Designing an antibody Fv against a DUF1059 protein

The target was a bacterial DUF1059 domain-containing protein, with this sequence: MAYSYRCRDYPGNEACPATFTAATEAEVMKHVELHGRIAHGEDPEQWSPEDRQQVQKLIRARPAGSPT

The starting antibody Fv was: VH: EVQLVESGGGLVQPGGSLRLSCAASEFTLSNQRMSWVRQAPGKGLEWVSVIFGSGITVYADSVKGRFTISRDSSKNTLYLQMNSLRAEDTAVYYCARESGMRGKFYWGQGTLVTVSS VL: DIQMTQPPSPLFASVGDRVTITCRASQSISIFLAWYQQKPGKAPKLLIYKASRLHSGVPSRFSGSGSETEFTLTISSLQPDDFATYYCQQDYRLPRTFGQGTKVEIK

Predicted complex (target, then binder):
Amino acid sequence: MAYSYRCRDYPGNEACPATFTAATEAEVMKHVELHGRIAHGEDPEQWSPEDRQQVQKLIRARPAGSPT
Amino acid sequence: EVQLVESGGGLVQPGGSLRLSCAASEFTLSNQRMSWVRQAPGKGLEWVSVIFGSGITVYADSVKGRFTISRDSSKNTLYLQMNSLRAEDTAVYYCARESGMRGKFYWGQGTLVTVSS
Amino acid sequence: DIQMTQPPSPLFASVGDRVTITCRASQSISIFLAWYQQKPGKAPKLLIYKASRLHSGVPSRFSGSGSETEFTLTISSLQPDDFATYYCQQDYRLPRTFGQGTKVEIK
């Protein structure tokens, strides 16, 4: 089972092409945090639990090795 | 406190060009989401354009093909190049830093652009 | 495009009044709504973001509520400094769009 996130699914980010896929949701979240810092000028240490939950709700489970 | 200072506004004839600048202090704008928003005299606010930290740009339909948003990281400055100006482009133009995760705009003081014969 | 609708201006009020300003979105925007205050000749100032979160330095008499399509800005006890125009703005989708504004004027 793999997990993926599309930055364009976060409200307001529809022009952002970034996607992240990893073995765990926790690893996907780390990629989202780094991406937010680099590409959106975010400071993930200041994200609220509600902000993180919004991202977590957008992480989707995928069968491992699924074609894209 | 985040400070954004716009400049470059003025009077220009229809069909003319003008470049607005927005100098940032107290933060580095190089990977920030930055926007232009305008307000026609006595009217409401209209979003104009955004540049993402990645360099991707998006424009309102009313300005596509005529306006170009850009930045120069070495000068910590955001620009709006405005070509083929029309009377309806008359407005105060605000530079803004967007926080996409938190849904906020942090505004500059504005610069007036008047497009008139 | 998502249209944001505010009641027509002006809204008349007196110092000390509880003032409620509404904003309606033409489609769901979850909680991605901000409220701004603007005085003549000045840039808008952020009051509330994500529908209900108070921006740093904003007096606690300001509060926001709502989700999806219906949102409310409340001033619990209007002060002289609060006579201004208030705009809602959605941050759910590009293009970002604003309500037309609600001016709070002295009764």
């Amino acid at each position: 089972m793999a997990y993926s996130y599309r930055c364009r699914d976060y409200p307001g980010n529809e022009a952002c092409p970034a996607t992240f896929t990893a073995a765990t949701e926790a690893e996907v979240m780390k990629h989202v945090e780094l991406h937010g810092r680099i590409a959106h000028g975010e400071d993930p240490e200041q994200w609220s639990p509600e902000d993180r939950q919004q991202v977590q709700k957008l992480i989707r489970a995928r069968p491992a090795g699924s074609p894209t | 406190e985040v400070q954004l200072v716009e400049s470059g506004g003025g009077l220009v004839q229809p069909g003319g060009s003008l470049r607005l600048s927005c100098a940032a202090s107290e933060f580095t704008l190089s990977n920030q989401r930055m926007s232009w928003v305008r307000q026609a005299p006595g009217k409401g606010l209209e979003w104009v354009s955004v540049i993402f930290g990645s360099g991707i740009t998006v424009y309102a339909d009313s300005v596509k093909g005529r306006f170009t948003i850009s930045r120069d990281s070495s000068k910590n400055t955001l620009y709006l190049q405005m070509n083929s100006l029309r009377a309806e482009d008359t407005a105060v133009y605000y530079c803004a830093r967007e926080s996409g995760m938190r849904g906020k705009f942090y505004w500059g003081q504005g610069t007036l652009v008047t497009v008139s014969s | 495009d998502i249209q944001m609708t505010q009641p027509p201006s002006p809204l008349f009020a007196s110092v000390g009044d509880r003032v409620t300003i509404t904003c309606r979105a033409s489609q769901s925007i979850s909680i991605f709504l901000a409220w701004y205050q603007q005085k003549p000749g000045k840039a808008p100032k952020l009051l509330i973001y994500k529908a209900s979160r108070l921006h740093s330095g904003v007096p606690s008499r300001f509060s926001g509520s709502g989700s999806e399509t219906e949102f409310t800005l409340t001033i619990s006890s209007l002060q002289p400094d609060d006579f201004a125009t208030y705009y809602c703005q959605q941050d759910y989708r590009l293009p970002r769009t604003f309500g037309q504004g609600t001016k709070v004027e002295i009764k």

The site on the target comprised a loop from Y10 to P17, a helix ending at A39, the adjoining loop residues H40 to E42, and a stretch from W47 into the helix bearing D51 and Q54. Numbering runs sequentially along each chain and follows no antibody scheme. All structures and outcomes here were predicted by a model, and none was checked by experiment.

Trial 1, heavy-chain G53->T, was predicted to impair binding. The glycine had shared a backbone hydrogen bond with target A39. Threonine kept it and added bonds to the target backbone from I38 to H40, but heavy-chain N31, Q32 and M101 each lost a contact. A side chain here may have shifted the wider fit.

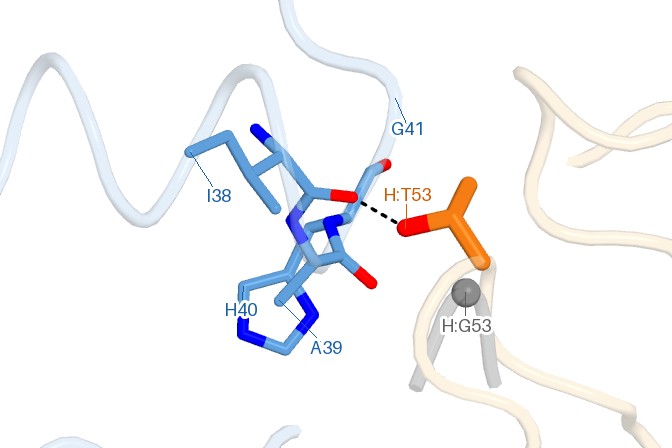
Heavy-chain G53->T, with the old residue in gray, the new side chain in orange and target I38, A39, H40 and G41 in blue. Throughout, dashed lines are the polar contacts of just the one model drawn; the text goes by what most predictions agree on, which may be fewer bonds.

In trial 2, heavy-chain G100->W was predicted to improve binding and gave the best design so far. Glycine had offered only a backbone hydrogen bond to target E42. Tryptophan preserved that bond and settled against target Y10, N13, H40, E42 and W47. Its broad ring probably filled vacant space among the aromatic side chains, outweighing contacts lost elsewhere.

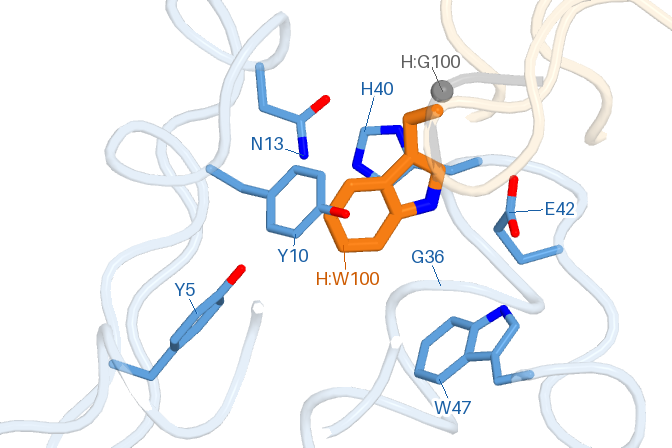
Heavy-chain G100->W among target Y10, N13, H40, E42 and W47.

Trial 3 combined heavy-chain G53->P/M101->L with light-chain Y92->F and was predicted to be very damaging. Leucine and phenylalanine retained their predecessors' contacts. Proline, which has no backbone NH, lost the hydrogen bond to target A39, as did neighbouring heavy-chain S54. That made proline the likeliest cause, though it was not tested alone.

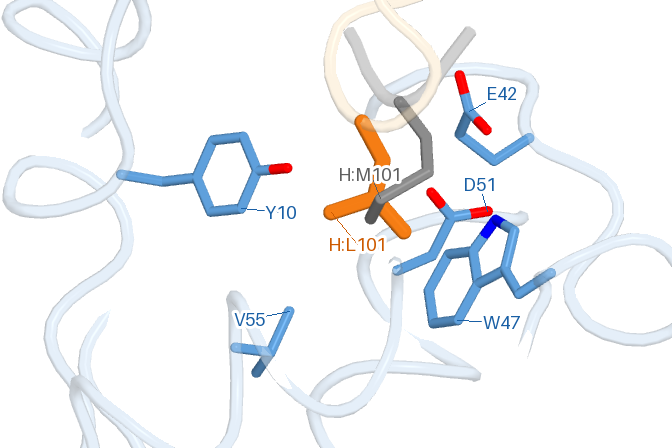
Heavy-chain M101->L beside target Y10, E42, W47 and D51.

Trial 4, heavy-chain Q32->S/V58->I with light-chain D91->Y, was predicted to be harmless but no better, and was not kept. Isoleucine sat more snugly against target A15, while the other two positions stayed at the margin of the interface.

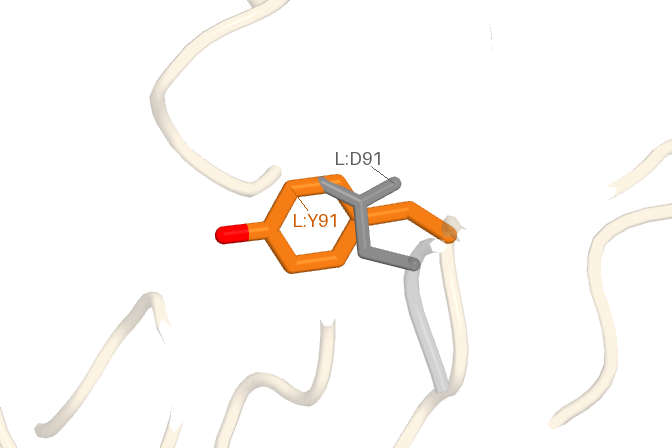
A close view of light-chain D91->Y.

Heavy-chain R33->T/S54->L/I56->M, in trial 5, was expected to hurt. Arginine had hydrogen-bonded to target G12 and N13, whereas the shorter threonine bonded to the backbone of target H40. Leucine lost serine's backbone bond to target A39, and methionine packed much as isoleucine had. The missing polar links may explain the decline.

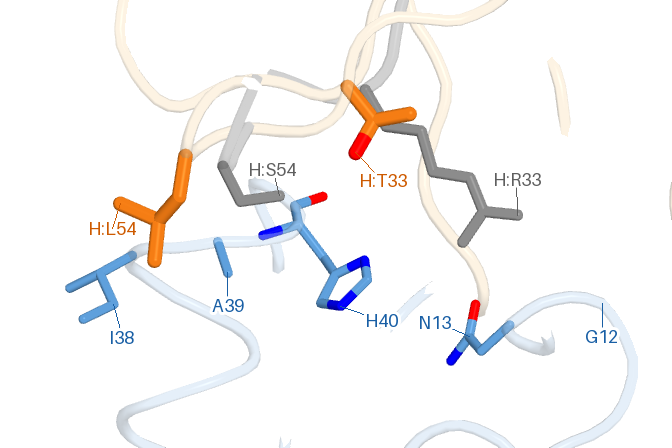
Heavy-chain R33->T/S54->L with target G12, N13, I38, A39 and H40.

Trial 6 paired heavy-chain Q32->L/G53->L with light-chain Y92->T and was far inferior by the score. The first leucine gained contact with target G41, and threonine kept the tyrosine's contacts. Heavy-chain positions 53 and 54, however, again lost their backbone bonds to target A39, suggesting that this turn needed glycine's small size or flexibility.

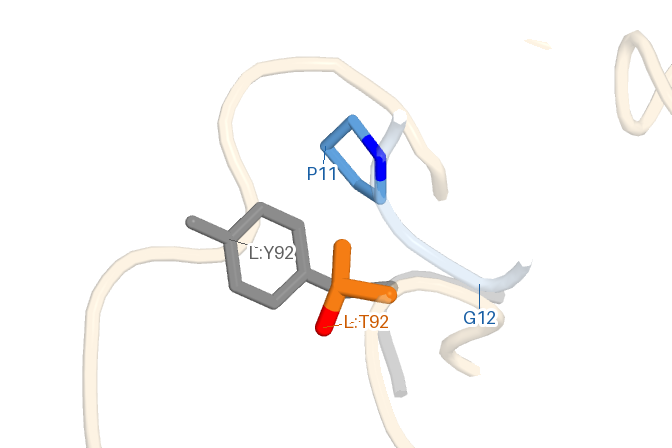
Light-chain Y92->T next to target P11 and G12.

In trial 7, heavy-chain M101->Y with light-chain I31->H/R53->I was predicted to be harmful. Methionine had lain against target Y10, W47 and D51, and the stiffer tyrosine lost touch with D51. Isoleucine could replace neither arginine's salt bridge to target D51 nor its hydrogen bond to S48. Either loss could have mattered, while the histidine remained peripheral.

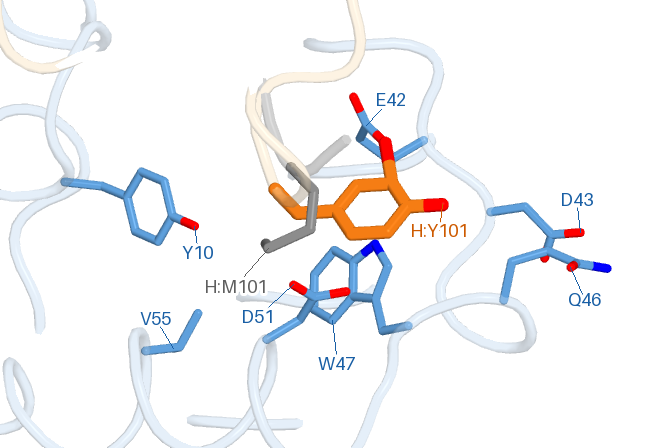
Heavy-chain M101->Y near target Y10, E42, W47 and D51.

Trial 8, heavy-chain R33->Y/S99->N with light-chain R53->H, was predicted to impair binding. Tyrosine rested on target H40 without arginine's bonds to G12 and N13, and asparagine exchanged serine's hydrogen bond to target E42 for packing. Histidine bonded to target E50 in place of S48 and D51. The new contacts apparently did not repay the losses.

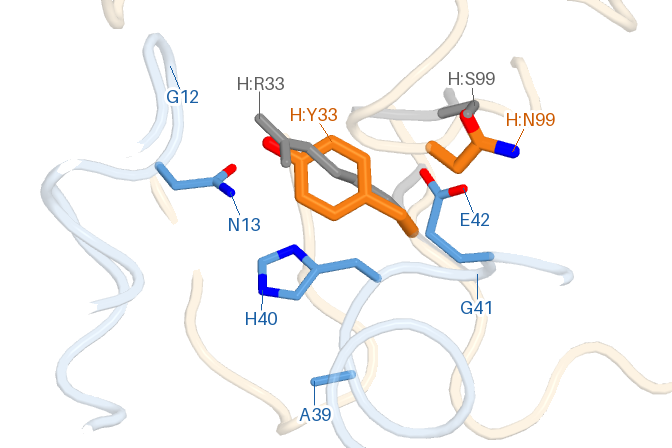
Heavy-chain R33->Y/S99->N with target G12, N13, H40, G41 and E42.

Trial 9 made heavy-chain N31->R/S99->L with light-chain I31->L, a combination expected to hurt. Arginine bonded to the target backbone at I38 instead of R37, and the light-chain leucine lost a faint contact with target Q54. The heavy-chain leucine had no hydroxyl to offer the carboxylate of target E42, a plausible cost.

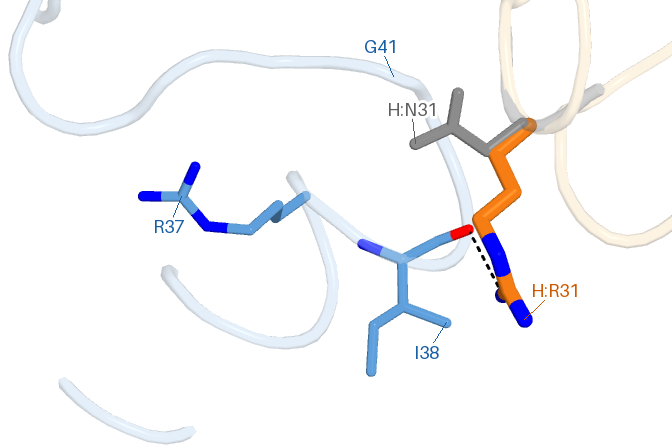
Heavy-chain N31->R beside target R37, I38 and G41.

The single swap of trial 10, heavy-chain F52->L, was predicted to be tolerated, though it was not adopted. Phenylalanine had pressed against target C16 and H40, which leucine only grazed. The ring's packing therefore seemed dispensable in this setting.

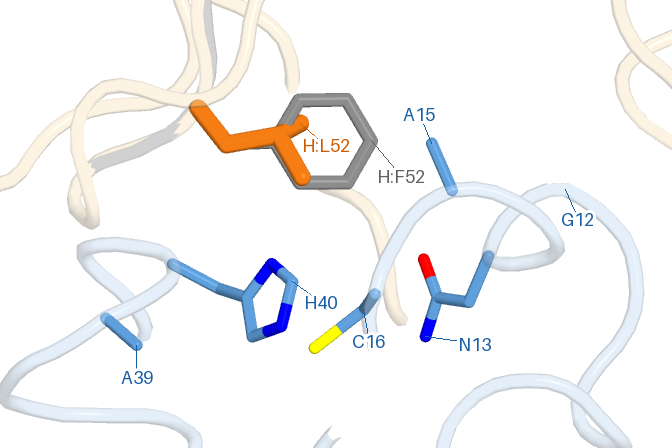
Heavy-chain F52->L near target A15, C16, A39 and H40.

Trial 11, heavy-chain F52->Q/S54->Y/W100->F, was inferior by the score. Glutamine withdrew from target C16 and H40, and tyrosine gained packing but lost the backbone bond to target A39. Phenylalanine kept most of tryptophan's contacts but fell short of target W47. The swaps' separate effects could not be told apart.

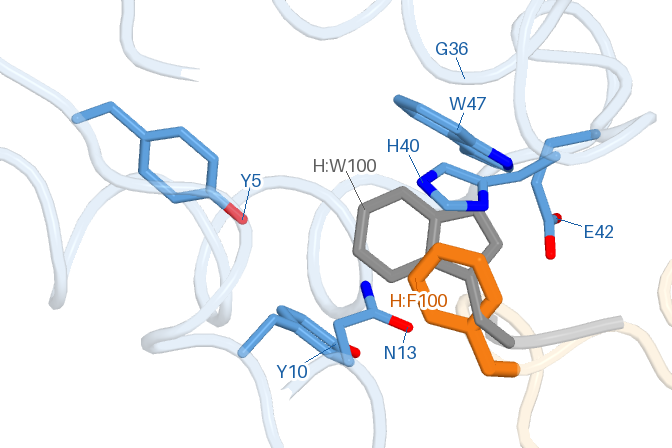
Heavy-chain W100->F among target Y10, N13, H40, E42 and W47.

In trial 12, heavy-chain S54->D/K104->F with light-chain I31->F was predicted to be advantageous, and all three swaps joined the best design so far. The light-chain phenylalanine lay against target Q54, which isoleucine had only brushed. Aspartate stayed against target A39 without serine's backbone bond, and heavy-chain position 104 had no lasting target contact before or after. Heavy-chain R33, F52 and W100 also gained contacts, so the benefit may have been spread across the interface.

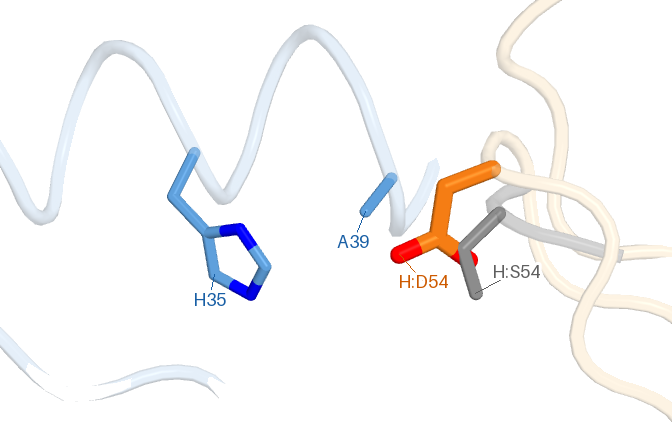
Heavy-chain S54->D beside target H35 and A39.

Heavy-chain Q32->N, in trial 13, was expected neither to help nor to hurt, and was left behind. Asparagine made firmer contact with target G41 than glutamine had, while heavy-chain R33 lost its hydrogen bond to target H40.

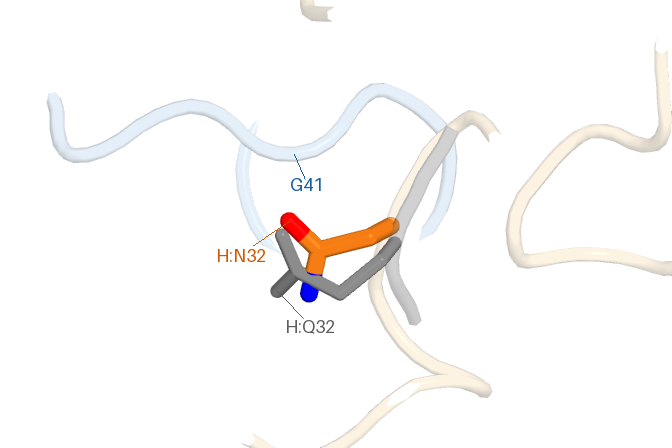
Heavy-chain Q32->N next to target G41.

Trial 14, heavy-chain F52->M/I56->F with light-chain F31->W, was predicted to impair binding severely. Methionine gave up close packing with target A15, C16 and H40, and the contact at heavy-chain position 56 moved from target P17 to A15. Tryptophan still met target Q54. Since leucine had been tolerated at heavy-chain position 52, losing that ring did not readily explain so large a drop.

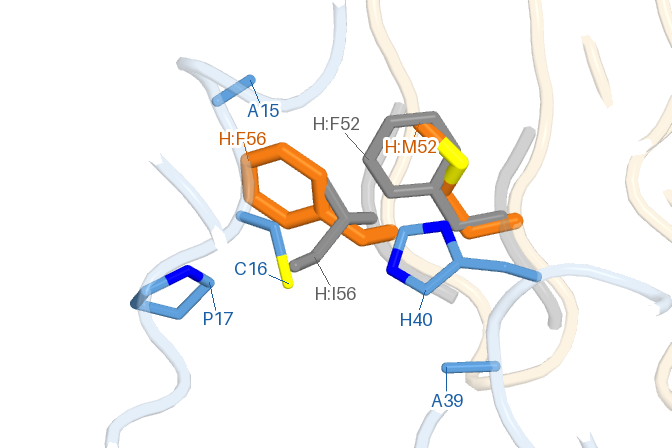
Heavy-chain F52->M/I56->F with target A15, C16, P17, A39 and H40.

Trial 15 joined heavy-chain F52->W to light-chain F32->Y/R53->T and was predicted to be very harmful. Tryptophan added contact with target N13, and tyrosine traded packing with target Y10 for a hydrogen bond to Q54. Threonine lost arginine's links to target S48 and D51, and heavy-chain I56 came away from target P17. The lost salt bridge and crowding by the larger ring were both possible causes.

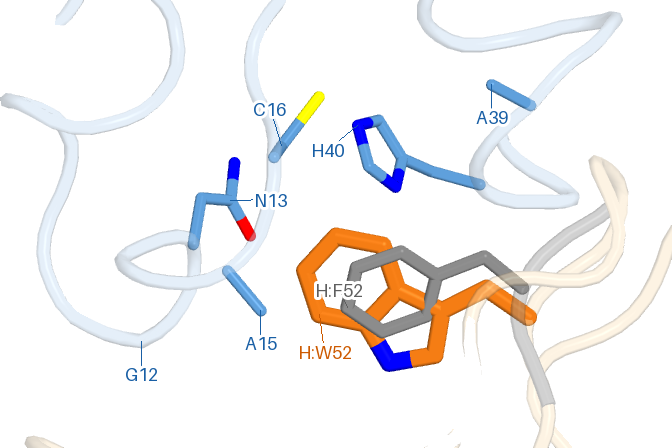
Heavy-chain F52->W near target N13, A15, C16 and H40.

In trial 16, light-chain F32->Q was predicted to be harmless, leaving the best design so far unchanged. Glutamine kept the contact with target P11 and dropped the one with Y10, which apparently contributed little.

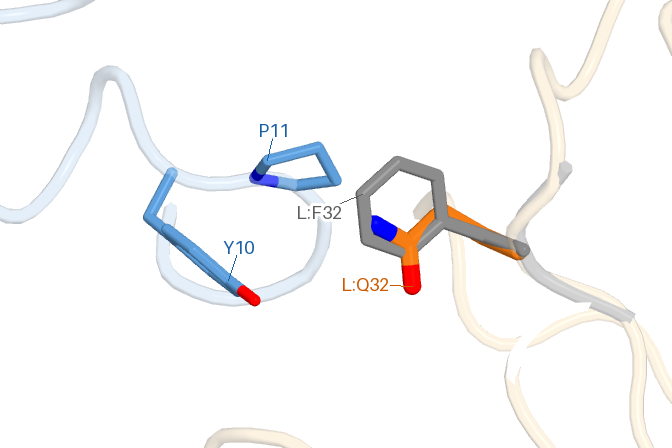
Light-chain F32->Q beside target Y10 and P11.

Trial 17, light-chain D91->F/R93->K/P95->R, was expected to help and was carried forward. Before and after, the first two positions only skimmed the target loop around G12, and the third made no stable contact. Light-chain L94 shifted its packing from target E14 to G12, but the contacts did not explain the gain.

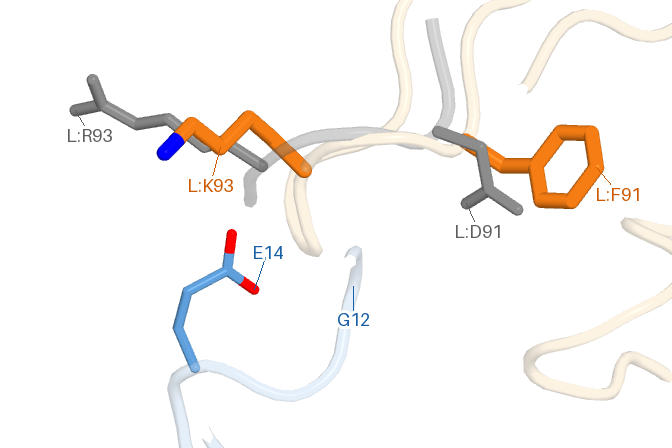
Light-chain D91->F/R93->K with target G12 and E14.

The best design overall carried heavy-chain S54->D/G100->W/K104->F and light-chain I31->F/D91->F/R93->K/P95->R. It was far superior to the start by the score, and its interface was predicted with confidence. Its sequence was: VH: EVQLVESGGGLVQPGGSLRLSCAASEFTLSNQRMSWVRQAPGKGLEWVSVIFGDGITVYADSVKGRFTISRDSSKNTLYLQMNSLRAEDTAVYYCARESWMRGFFYWGQGTLVTVSS VL: DIQMTQPPSPLFASVGDRVTITCRASQSISFFLAWYQQKPGKAPKLLIYKASRLHSGVPSRFSGSGSETEFTLTISSLQPDDFATYYCQQFYKLRRTFGQGTKVEIK

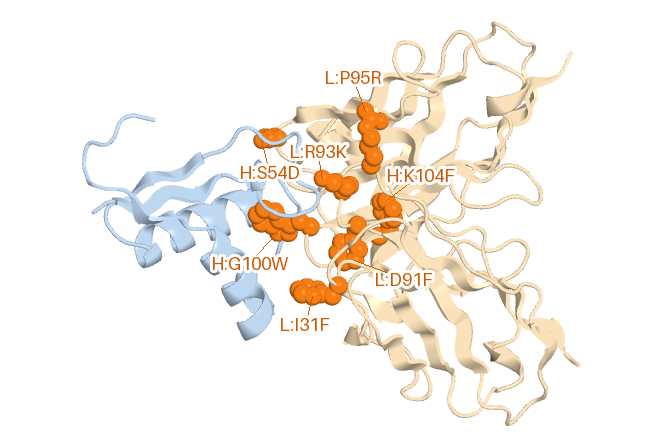
The final complex, with the target in pale blue, the binder in pale orange and side chains that differ from the start as orange spheres.

Against this target, the predictions favored a large aromatic side chain at heavy-chain position 100, where tryptophan reached target Y10, H40 and W47 and gave the only gain traced to a single swap. They also favored glycine at heavy-chain position 53, against target A39. Around these lay polar partners: heavy-chain R33 for target G12, N13 and H40, heavy-chain S99 for target E42, and the positively charged light-chain K50 and R53 for target D51. Nonpolar packing came from heavy-chain F52, I56 and M101 and light-chain F31 and F32, while light-chain Y92 and L94 held the target loop through backbone bonds.

The predictions allowed leucine at heavy-chain position 52 and glutamine at light-chain position 32. They disfavored every design that replaced heavy-chain G53, R33, I56, S99 or M101, or light-chain R53, although only the glycine was tested alone. In general, they argued against giving up the hydrogen bonds to target N13 and E42, or a salt bridge to D51, in exchange for extra packing.